# Reading an antibody interface on a YhzD-like protein

The surface this antibody Fv covers on its target, a YhzD-like protein from Salibacterium, runs from the N-terminus across neighbouring strands to an acidic helix and the loop beyond it.

Target sequence: MNKYIYSYHIISTDEKSRFGVPASSQEEADAGIREAIADIEFTEPEDVQSITFDSVIKETDNYFECEGCT

Starting antibody: VH: QVQLVQSGAEVKKPGSSVKVSCKASGGTSIVPGISWVRQAPGQGLEWMGRIGFIRRKPNYAQKFQGRVTITADESTSTAYMELSSLRSEDTAVYYCASVPRPDDPLIKGDPIWGQGTMVTVSS VL: DIQMTQSPSSLSASVGDRVTITCRASQGIIANLAWYQQKPGKAPKLLIYDASSLQTGVPSRFSGSGSGTDFTFTISSLQPEDIATYYCQQDSSYPWTFGGGTKVEIK

A model of the two together, with the target as the first chain:
């Protein structure tokens, strides 16, 4: 599975970070990312804001490709 | 490295309550919250609930809803789990666990676990 | 709640054997599955996250695969220090749930 990377902002702590989730498509990743971030941050989904797709990391042997990376 | 240190073992009678503490200390990593997991002797792991240190709204597994209260004190980096109306089947080791923020945000942080607290419920 | 059905409940194998453990989720969890190792008297240790990603510092003989509802954990060559109980855990939705565990012993 590919890993879909998102940037986000936690309102209660004013922290910004990135997190990646495995998914079969970006549509599937978009649907799940807010809850996934809330889980790792020990917070509620509404505390997670400014969720922005960043890039995708494709699974490849011995090499990593990053589509959409800057 | 951050460590989770739990309160000591307890022996309780049926119908009473127990309150277990879990203090995060040491290291430089931020501990965002605490989850509670128990394990009865010779049995598997059972997630009970969690709480964040900043957003202190707990989440509970439905099995424990109404009997468990999870609280946290950010100023002391300590979480508490209280289980009421104890029964003999509540005899277990109670663990706290957390995932400190990793240096690389693209990987899952390495979970840390407390040493466990044995709670024995007997008449 | 998402139920996790893990099998077998126990197994015995020789040093050097390939060991395979399976876990089935009651509904799709994509790849939101972790594998833990627990030795007697110790807290669980994370080995695999996101179904197939090896945690830092975990030996490469451990691996995981699967997506959706069916997942597999493999020890390619069993070592004496791998005697433990292994658990799968889903982290797709609350409440987080564990499989029943697989006790691995050396013959």
């Amino acid at each position: 599975m590919n890993k879909y990377i998102y940037s986000y902002h936690i309102i209660s702590t004013d922290e910004k970070s990135r997190f990646g989730v495995p998914a079969s498509s970006q549509e599937e990743a978009d649907a799940g990312i807010r809850e996934a971030i809330a889980d790792i941050e020990f917070t509620e989904p509404e505390d997670v804001q400014s969720i922005t797709f960043d890039s995708v990391i494709k699974e490849t042997d011995n090499y990593f490709e990053c589509e959409g990376c800057t | 490295q951050v460590q989770l240190v739990q309160s000591g073992a307890e022996v309780k009678k049926p119908g009473s309550s127990v309150k277990v503490s879990c203090k995060a200390s040491g290291g430089t990593s931020i501990v965002p919250g605490i989850s509670w997991v128990r394990q009865a002797p010779g049995q598997g792991l059972e997630w009970m609930g969690r709480i964040g240190f900043i957003r202190r709204k707990p989440n509970y597994a439905q099995k424990f809803q109404g009997r468990v209260t999870i609280t946290a004190d950010e100023s002391t980096s300590t979480a508490y789990m209280e289980l009421s109306s104890l029964r003999s089947e509540d005899t277990a080791v109670y663990y706290c666990a957390s995932v400190p923020r990793p240096d690389d945000p693209l990987i899952k942080g390495d979970p840390i676990w407390g040493q466990g607290t044995m709670v024995t419920v007997s008449s | 709640d998402i139920q996790m059905t893990q099998s077998p409940s126990s197994l015995s194998a020789s040093v050097g054997d390939r060991v395979t453990i399976t876990c089935r989720a009651s509904q799709g969890i994509i790849a939101n599955l972790a594998w833990y190792q627990q030795k007697p008297g110790k807290a669980p240790k994370l080995l695999i996250y996101d179904a197939s990603s090896l945690q830092t510092g975990v030996p490469s003989r451990f691996s995981g695969s699967g997506s959706g509802t069916d997942f597999t954990f493999t020890i390619s060559s069993l070592q004496p220090e791998d005697i433990a109980t292994y658990y799968c855990q889903q982290d797709s939705s609350y409440p987080w749930t564990f499989g029943g565990g697989t006790k691995v012993e050396i013959k």

H: and L: mark the antibody's heavy and light chains, each numbered sequentially, and residues without a prefix belong to the target. All structures and binding effects here are computed, with each outcome reflecting how a prediction rates the interface rather than any measurement.

At the outset, the heavy chain lies over Phe42 and pairs arginines with Glu15, Glu41 and Asp47. The light chain meets Met1, Lys3, Pro22 and Asp39. Each design is compared with its parent, the best design so far.

## The heavy-chain loops and CDR-L1

What happens with H:Gly33Ala + H:Pro105Tyr, in CDR-H1 and CDR-H3?

Result: The design is predicted to bind far worse. In the parent, H:Gly33 grazes Phe42 and H:Pro105 rests against Arg18. The variant has no reliable pose. Added bulk or altered loop shape could be responsible, but the two substitutions cannot be separated.

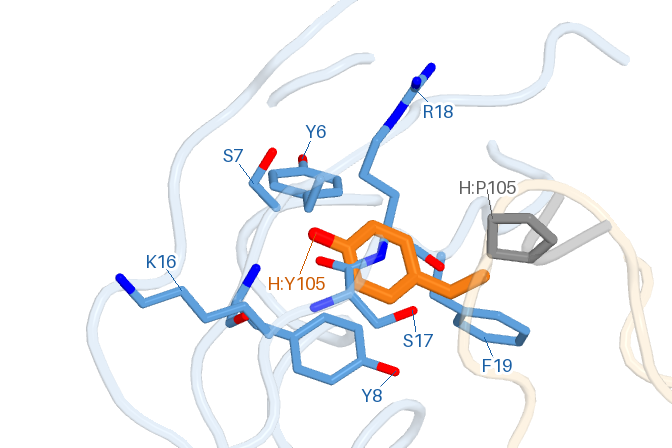
H:Pro105Tyr is laid onto the parent's pose near Arg18 and Phe19, with the old side chain gray, the new one orange and target residues blue. Only one of the repeated predictions is pictured each time, with dashes for its possible hydrogen bonds; the discussion ignores those that don't recur across predictions.

How does the light-chain pair L:Ala31Met + L:Ser92Lys fare?

Result: Predicted binding is worse. L:Ala31 sits against Pro22 in the parent, while L:Ser92 in CDR-L3 makes no consistent contact. Methionine may be too long for its spot, although the new lysine could also matter, and the variant's placement is too uncertain to tell.

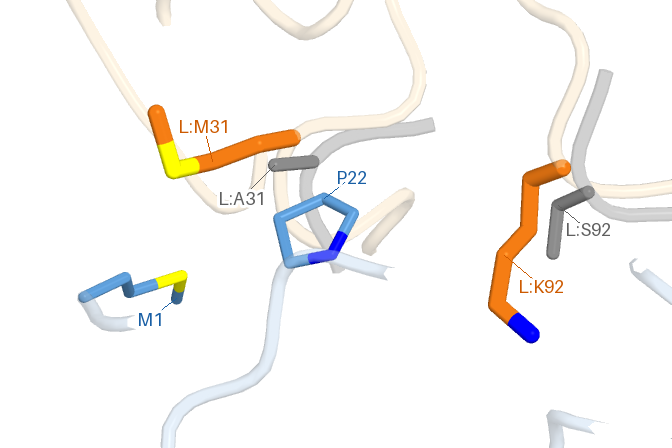
L:Ala31Met + L:Ser92Lys are shown with Met1 and Pro22.

What follows from shortening side chains in CDR-H2 and CDR-H3 with H:Arg55Val + H:Leu106Gly?

Result: This design is predicted to bind better and becomes the parent. H:Arg55 touches Ser12 and Thr43 and forms a salt bridge with Asp47, whereas valine keeps only Thr43. Replacing H:Leu106 gives up packing against Ile5 and Ile57, but the glycine backbone hydrogen-bonds to Lys3. Smaller residues may let the loops settle more comfortably, though neither substitution can be credited alone.

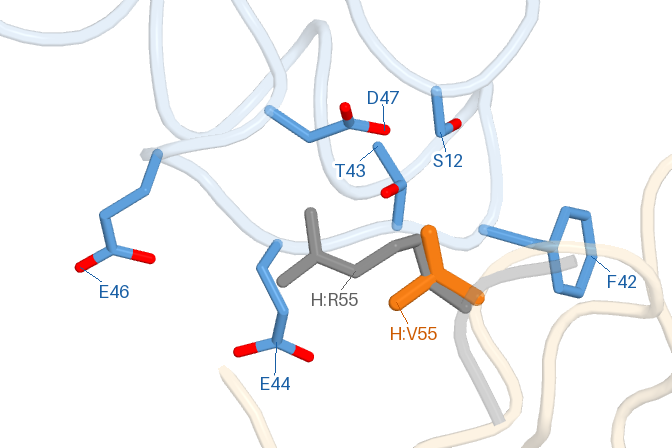
H:Arg55Val is shown with Ser12, Thr43 and Asp47.

How does CDR-H1 respond to two aromatic rings, H:Gly33Phe + H:Ser35Phe?

Result: The prediction is for far worse binding, and the complex loses its well-defined arrangement. Both original residues only brush Phe42. A light contact need not mean an empty pocket, and these rings may crowd the target or the antibody itself.

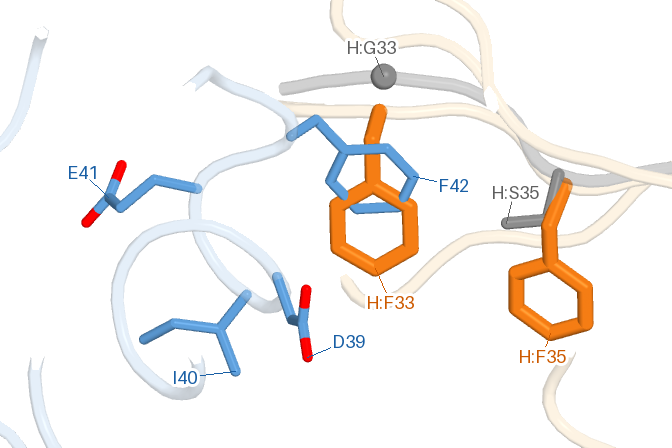
H:Gly33Phe + H:Ser35Phe are laid onto the parent's pose near Asp39 and Phe42.

And what about an aromatic ring in CDR-L1, L:Asn32Tyr?

Result: The antibody is predicted to bind better, so the tyrosine is carried forward. Asparagine hardly reaches Pro22, while tyrosine lies against both Val21 and Pro22. A broad ring suits such nonpolar side chains and probably covers surface that the short amide leaves exposed.

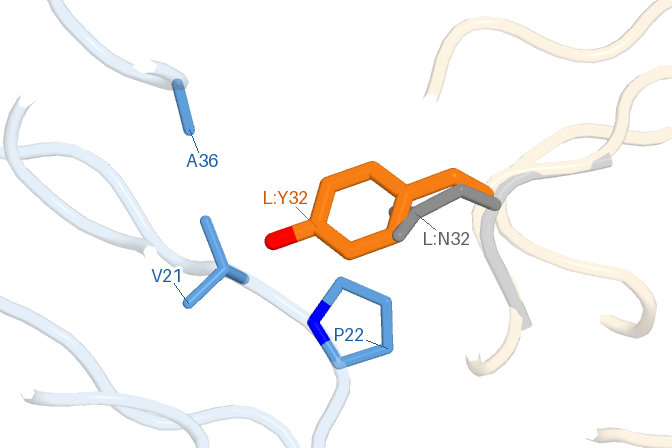
L:Asn32Tyr is shown with Val21, Pro22 and Ala36.

## Around Asp39, Glu41 and Pro22

What does exchanging rings in CDR-L3 with L:Trp96Tyr do?

Result: Predicted binding is about the same, and the parent stays. Both rings contact Asp39, and the tyrosine hydroxyl adds a hydrogen bond. H:Arg50 gains a salt bridge and a hydrogen bond to that residue's backbone, while L:Tyr94 stops packing against it. These gains and losses may roughly cancel.

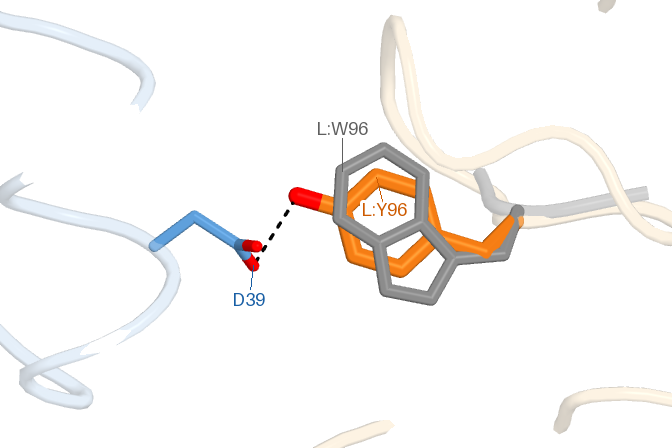
L:Trp96Tyr is shown beside Asp39.

What comes of H:Gly33Thr + L:Tyr49Arg, in CDR-H1 and the light-chain framework?

Result: This pair is predicted to bind far worse, with no dependable pose. Threonine adds a branched side chain where glycine skims Phe42. Arginine replaces a tyrosine that lightly touches Lys3, potentially bringing positive charges together. Either could be disruptive.

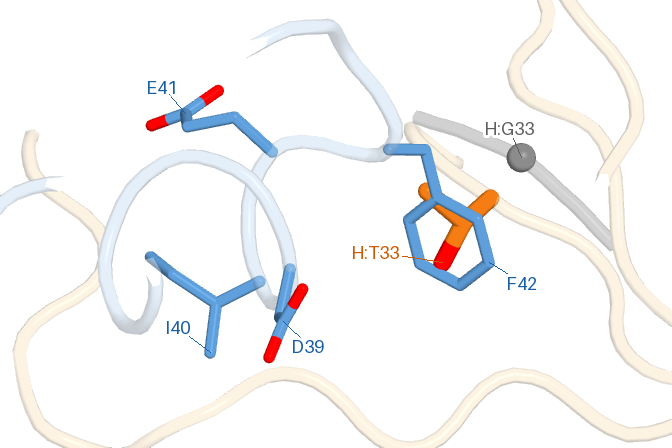
H:Gly33Thr is laid onto the parent's pose near Glu41 and Phe42.

What is the effect of H:Arg101Lys in CDR-H3?

Result: The design is predicted to bind about as well as the parent, which is retained. Arginine forms a salt bridge with Glu41, and lysine reaches both Glu41 and Glu15. Either positive side chain seems to suit this acidic spot, and the additional pairing brings no evident benefit.

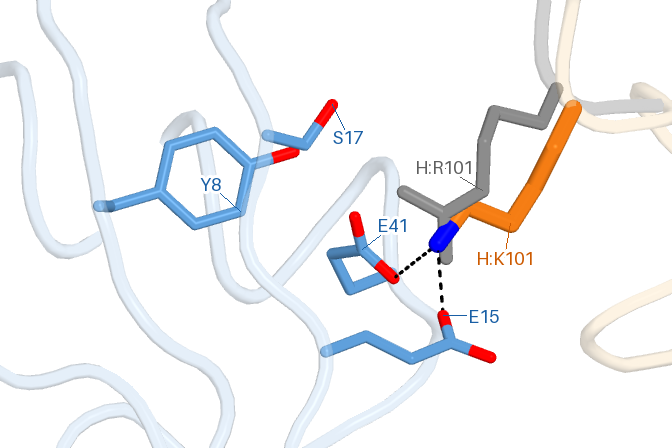
H:Arg101Lys is shown with Glu15 and Glu41.

How much does one hydroxyl matter in L:Ala31Ser?

Result: It is enough for the design to be predicted to bind worse. Serine contacts Pro22 just as alanine does, so the contacts do not explain the loss. One possibility is that a polar group is poorly accommodated against the proline ring.

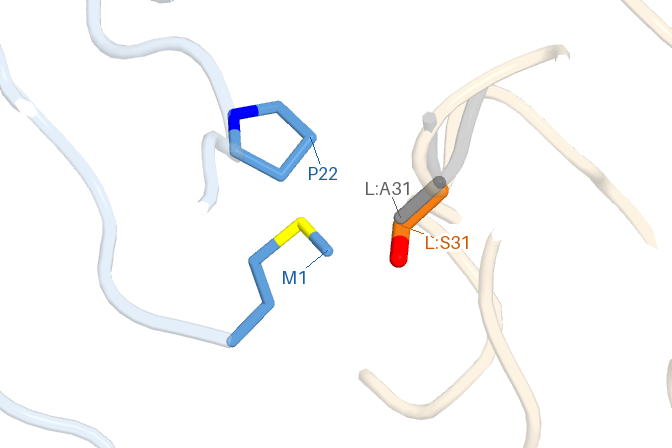
L:Ala31Ser is shown with Met1 and Pro22.

## The light chain near Lys3

Where does L:Tyr32Asn + L:Ser53Ile, in CDR-L1 and CDR-L2, lead?

Result: It is predicted to bind far worse. Restoring asparagine loses Val21 and most of the contact with Pro22. Isoleucine touches Phe64 but cannot make serine's hydrogen bond to Lys3. Elsewhere, H:Arg101 gains a salt bridge with Glu15, but L:Asp50 loses packing against Lys3, and L:Tyr94 and L:Trp96 lose contacts with Asp39. The earlier single substitution suggests that removing tyrosine explains part of the decline.

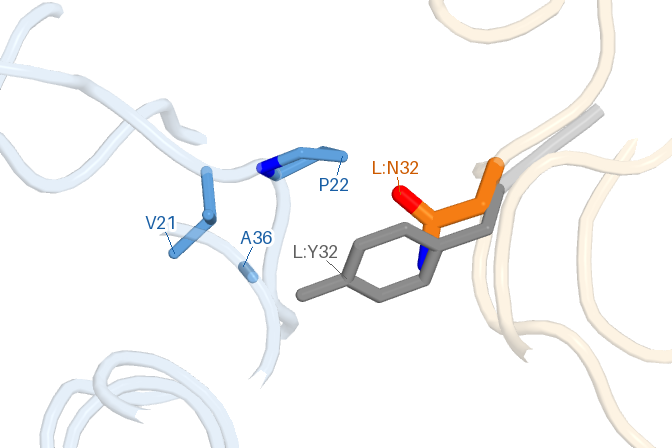
L:Tyr32Asn is shown with Val21 and Pro22.

What if CDR-L2 carries L:Asp50Arg + L:Ser53Asn?

Result: Far worse binding is predicted, and the antibody has no convincing placement. The parent holds Lys3 through a salt bridge from L:Asp50, which also touches Pro22, and a hydrogen bond from L:Ser53. Reversing the charge plausibly turns attraction into repulsion, though asparagine may contribute too.

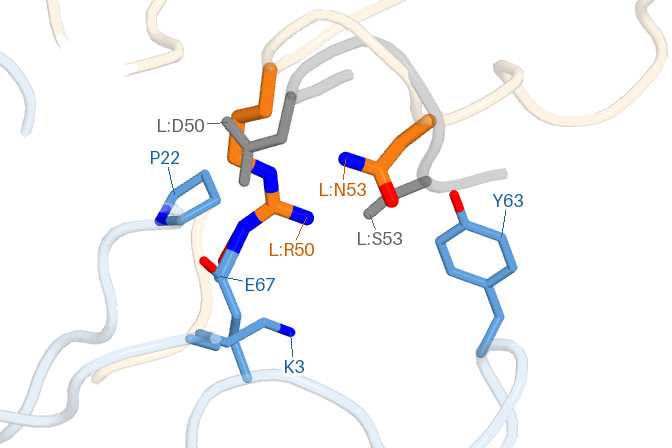
L:Asp50Arg + L:Ser53Asn are shown with Lys3 and Pro22.

## The loops around Phe42 and the strands

What does exchanging isomers in CDR-H2, H:Ile51Leu, change?

Result: The variant is predicted to bind far worse and lacks a trustworthy pose. Isoleucine has only marginal contact with Phe42, too little to explain this. Its branching may instead support the shape of the loop that follows H:Arg50.

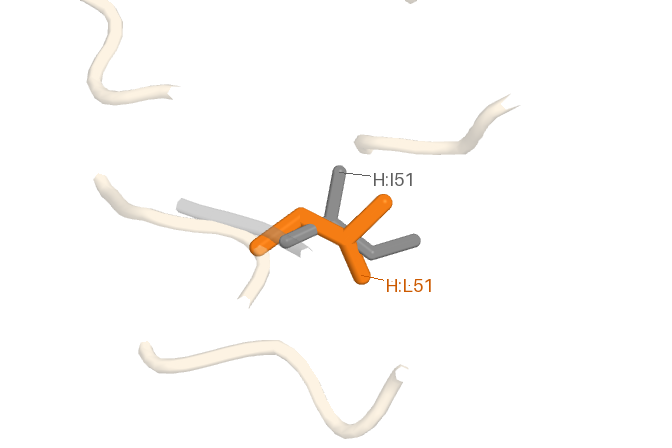
H:Ile51Leu is laid onto the parent's pose, with no target residue close enough to be drawn.

How does the neighbouring substitution H:Gly52Val compare?

Result: This too is predicted to bind far worse, with no settled binding mode. Glycine just grazes Phe42. Valine may obstruct that close approach or prevent a backbone conformation that glycine allows.

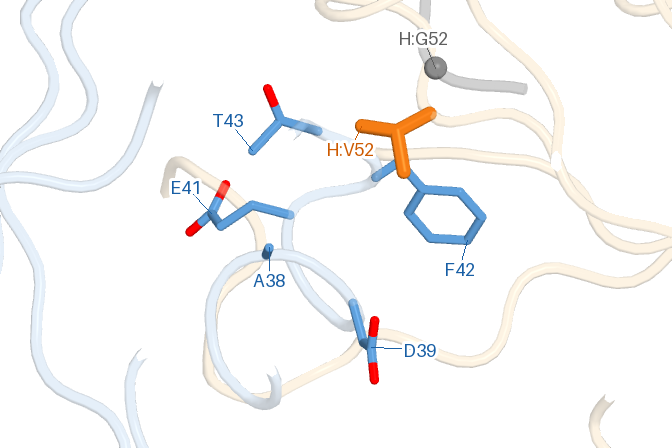
H:Gly52Val is laid onto the parent's pose near Asp39, Phe42 and Thr43.

What about neutralizing aspartates in CDR-H3 and CDR-L2 with H:Asp104Ser + L:Asp50Gln?

Result: The design is predicted to bind far worse. Neither residue at H:104 contacts the target consistently. Glutamine at L:50 keeps Pro22 and hydrogen-bonds to Lys3 and the Gly20 backbone, but the salt bridge disappears. The pose shifts: H:Pro105 leaves Arg18, while H:Val55 gains contact with Thr43 and H:Arg101 pairs with Glu15. Losing the charge opposite Lys3 is a plausible cause, although an indirect effect from H:104 remains possible.

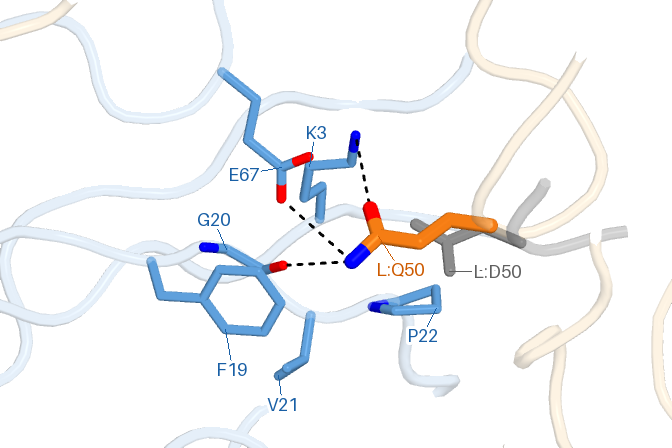
L:Asp50Gln is shown with Lys3, Gly20 and Pro22.

What happens when H:Pro32Leu + L:Trp96Tyr alters CDR-H1 and CDR-L3 together?

Result: The combination is predicted to bind better and replaces the parent. Proline contacts Phe42, whereas the longer leucine lies against Glu41 as well, and H:Pro102 now meets Phe19. The contacts around Asp39 change as they do with L:Trp96Tyr alone, including the tyrosine's hydrogen bond and the H:Arg50 salt bridge. Because that substitution makes little difference by itself, leucine probably supplies the gain, perhaps with help from tyrosine.

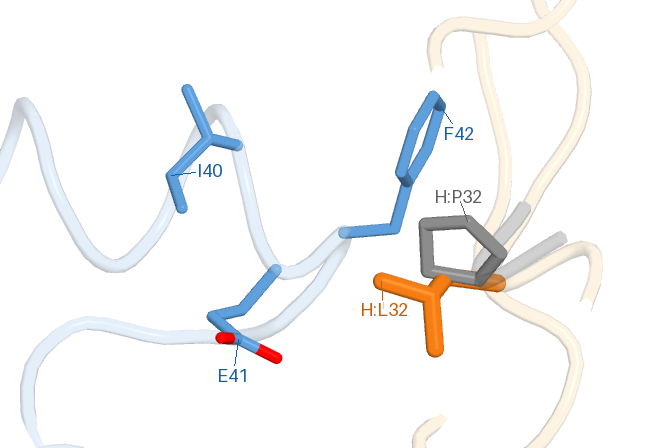
H:Pro32Leu is shown with Ile40, Glu41 and Phe42.

## The whole interface

The best design carries H:Pro32Leu + H:Arg55Val + H:Leu106Gly + L:Asn32Tyr + L:Trp96Tyr. It is predicted to bind far better than the starting antibody, and its interface is modelled with confidence.

Final antibody: VH: QVQLVQSGAEVKKPGSSVKVSCKASGGTSIVLGISWVRQAPGQGLEWMGRIGFIVRKPNYAQKFQGRVTITADESTSTAYMELSSLRSEDTAVYYCASVPRPDDPGIKGDPIWGQGTMVTVSS VL: DIQMTQSPSSLSASVGDRVTITCRASQGIIAYLAWYQQKPGKAPKLLIYDASSLQTGVPSRFSGSGSGTDFTFTISSLQPEDIATYYCQQDSSYPYTFGGGTKVEIK

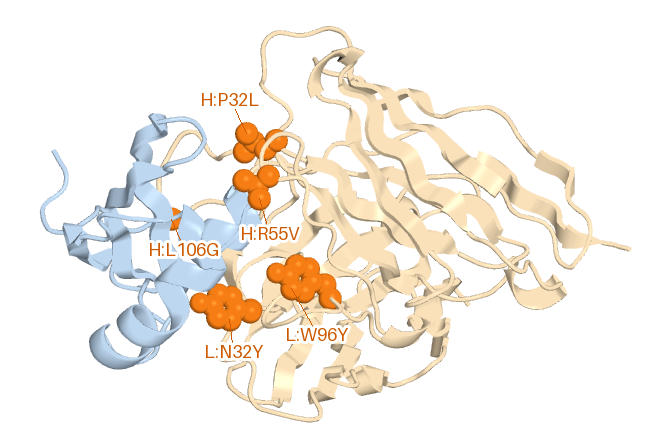
The final complex shows the target in pale blue and the antibody in pale orange, with side chains that differ from the start as orange spheres.

The predictions favor covering the target's nonpolar patches: tyrosine at L:32 over Val21 and Pro22, a small alanine beside it at L:31, and leucine at H:32 against Glu41 and Phe42. H:Pro102 and H:Pro105 cover Phe19, and L:Ile30 meets Met1 and Glu28. Valine at H:55 and glycine at H:106 are favored as a pair.

The modelled interface also matches charges. Lys3 is held by L:Asp50, L:Ser53 and the H:Gly106 backbone. Asp39 pairs with H:Arg50 and an aromatic ring at L:96, Glu44 with H:Lys57, and Glu41 with arginine or lysine at H:101.

The predictions argue against serine at L:31, leucine at H:51 and valine at H:52. They also discourage enlarging H:Gly33 or removing the negative charge at L:50, although those changes appear only alongside other substitutions. Overall, they favor extra packing at Val21, Pro22 and Glu41, with the glycines near Phe42 and the partners of Lys3 left in place.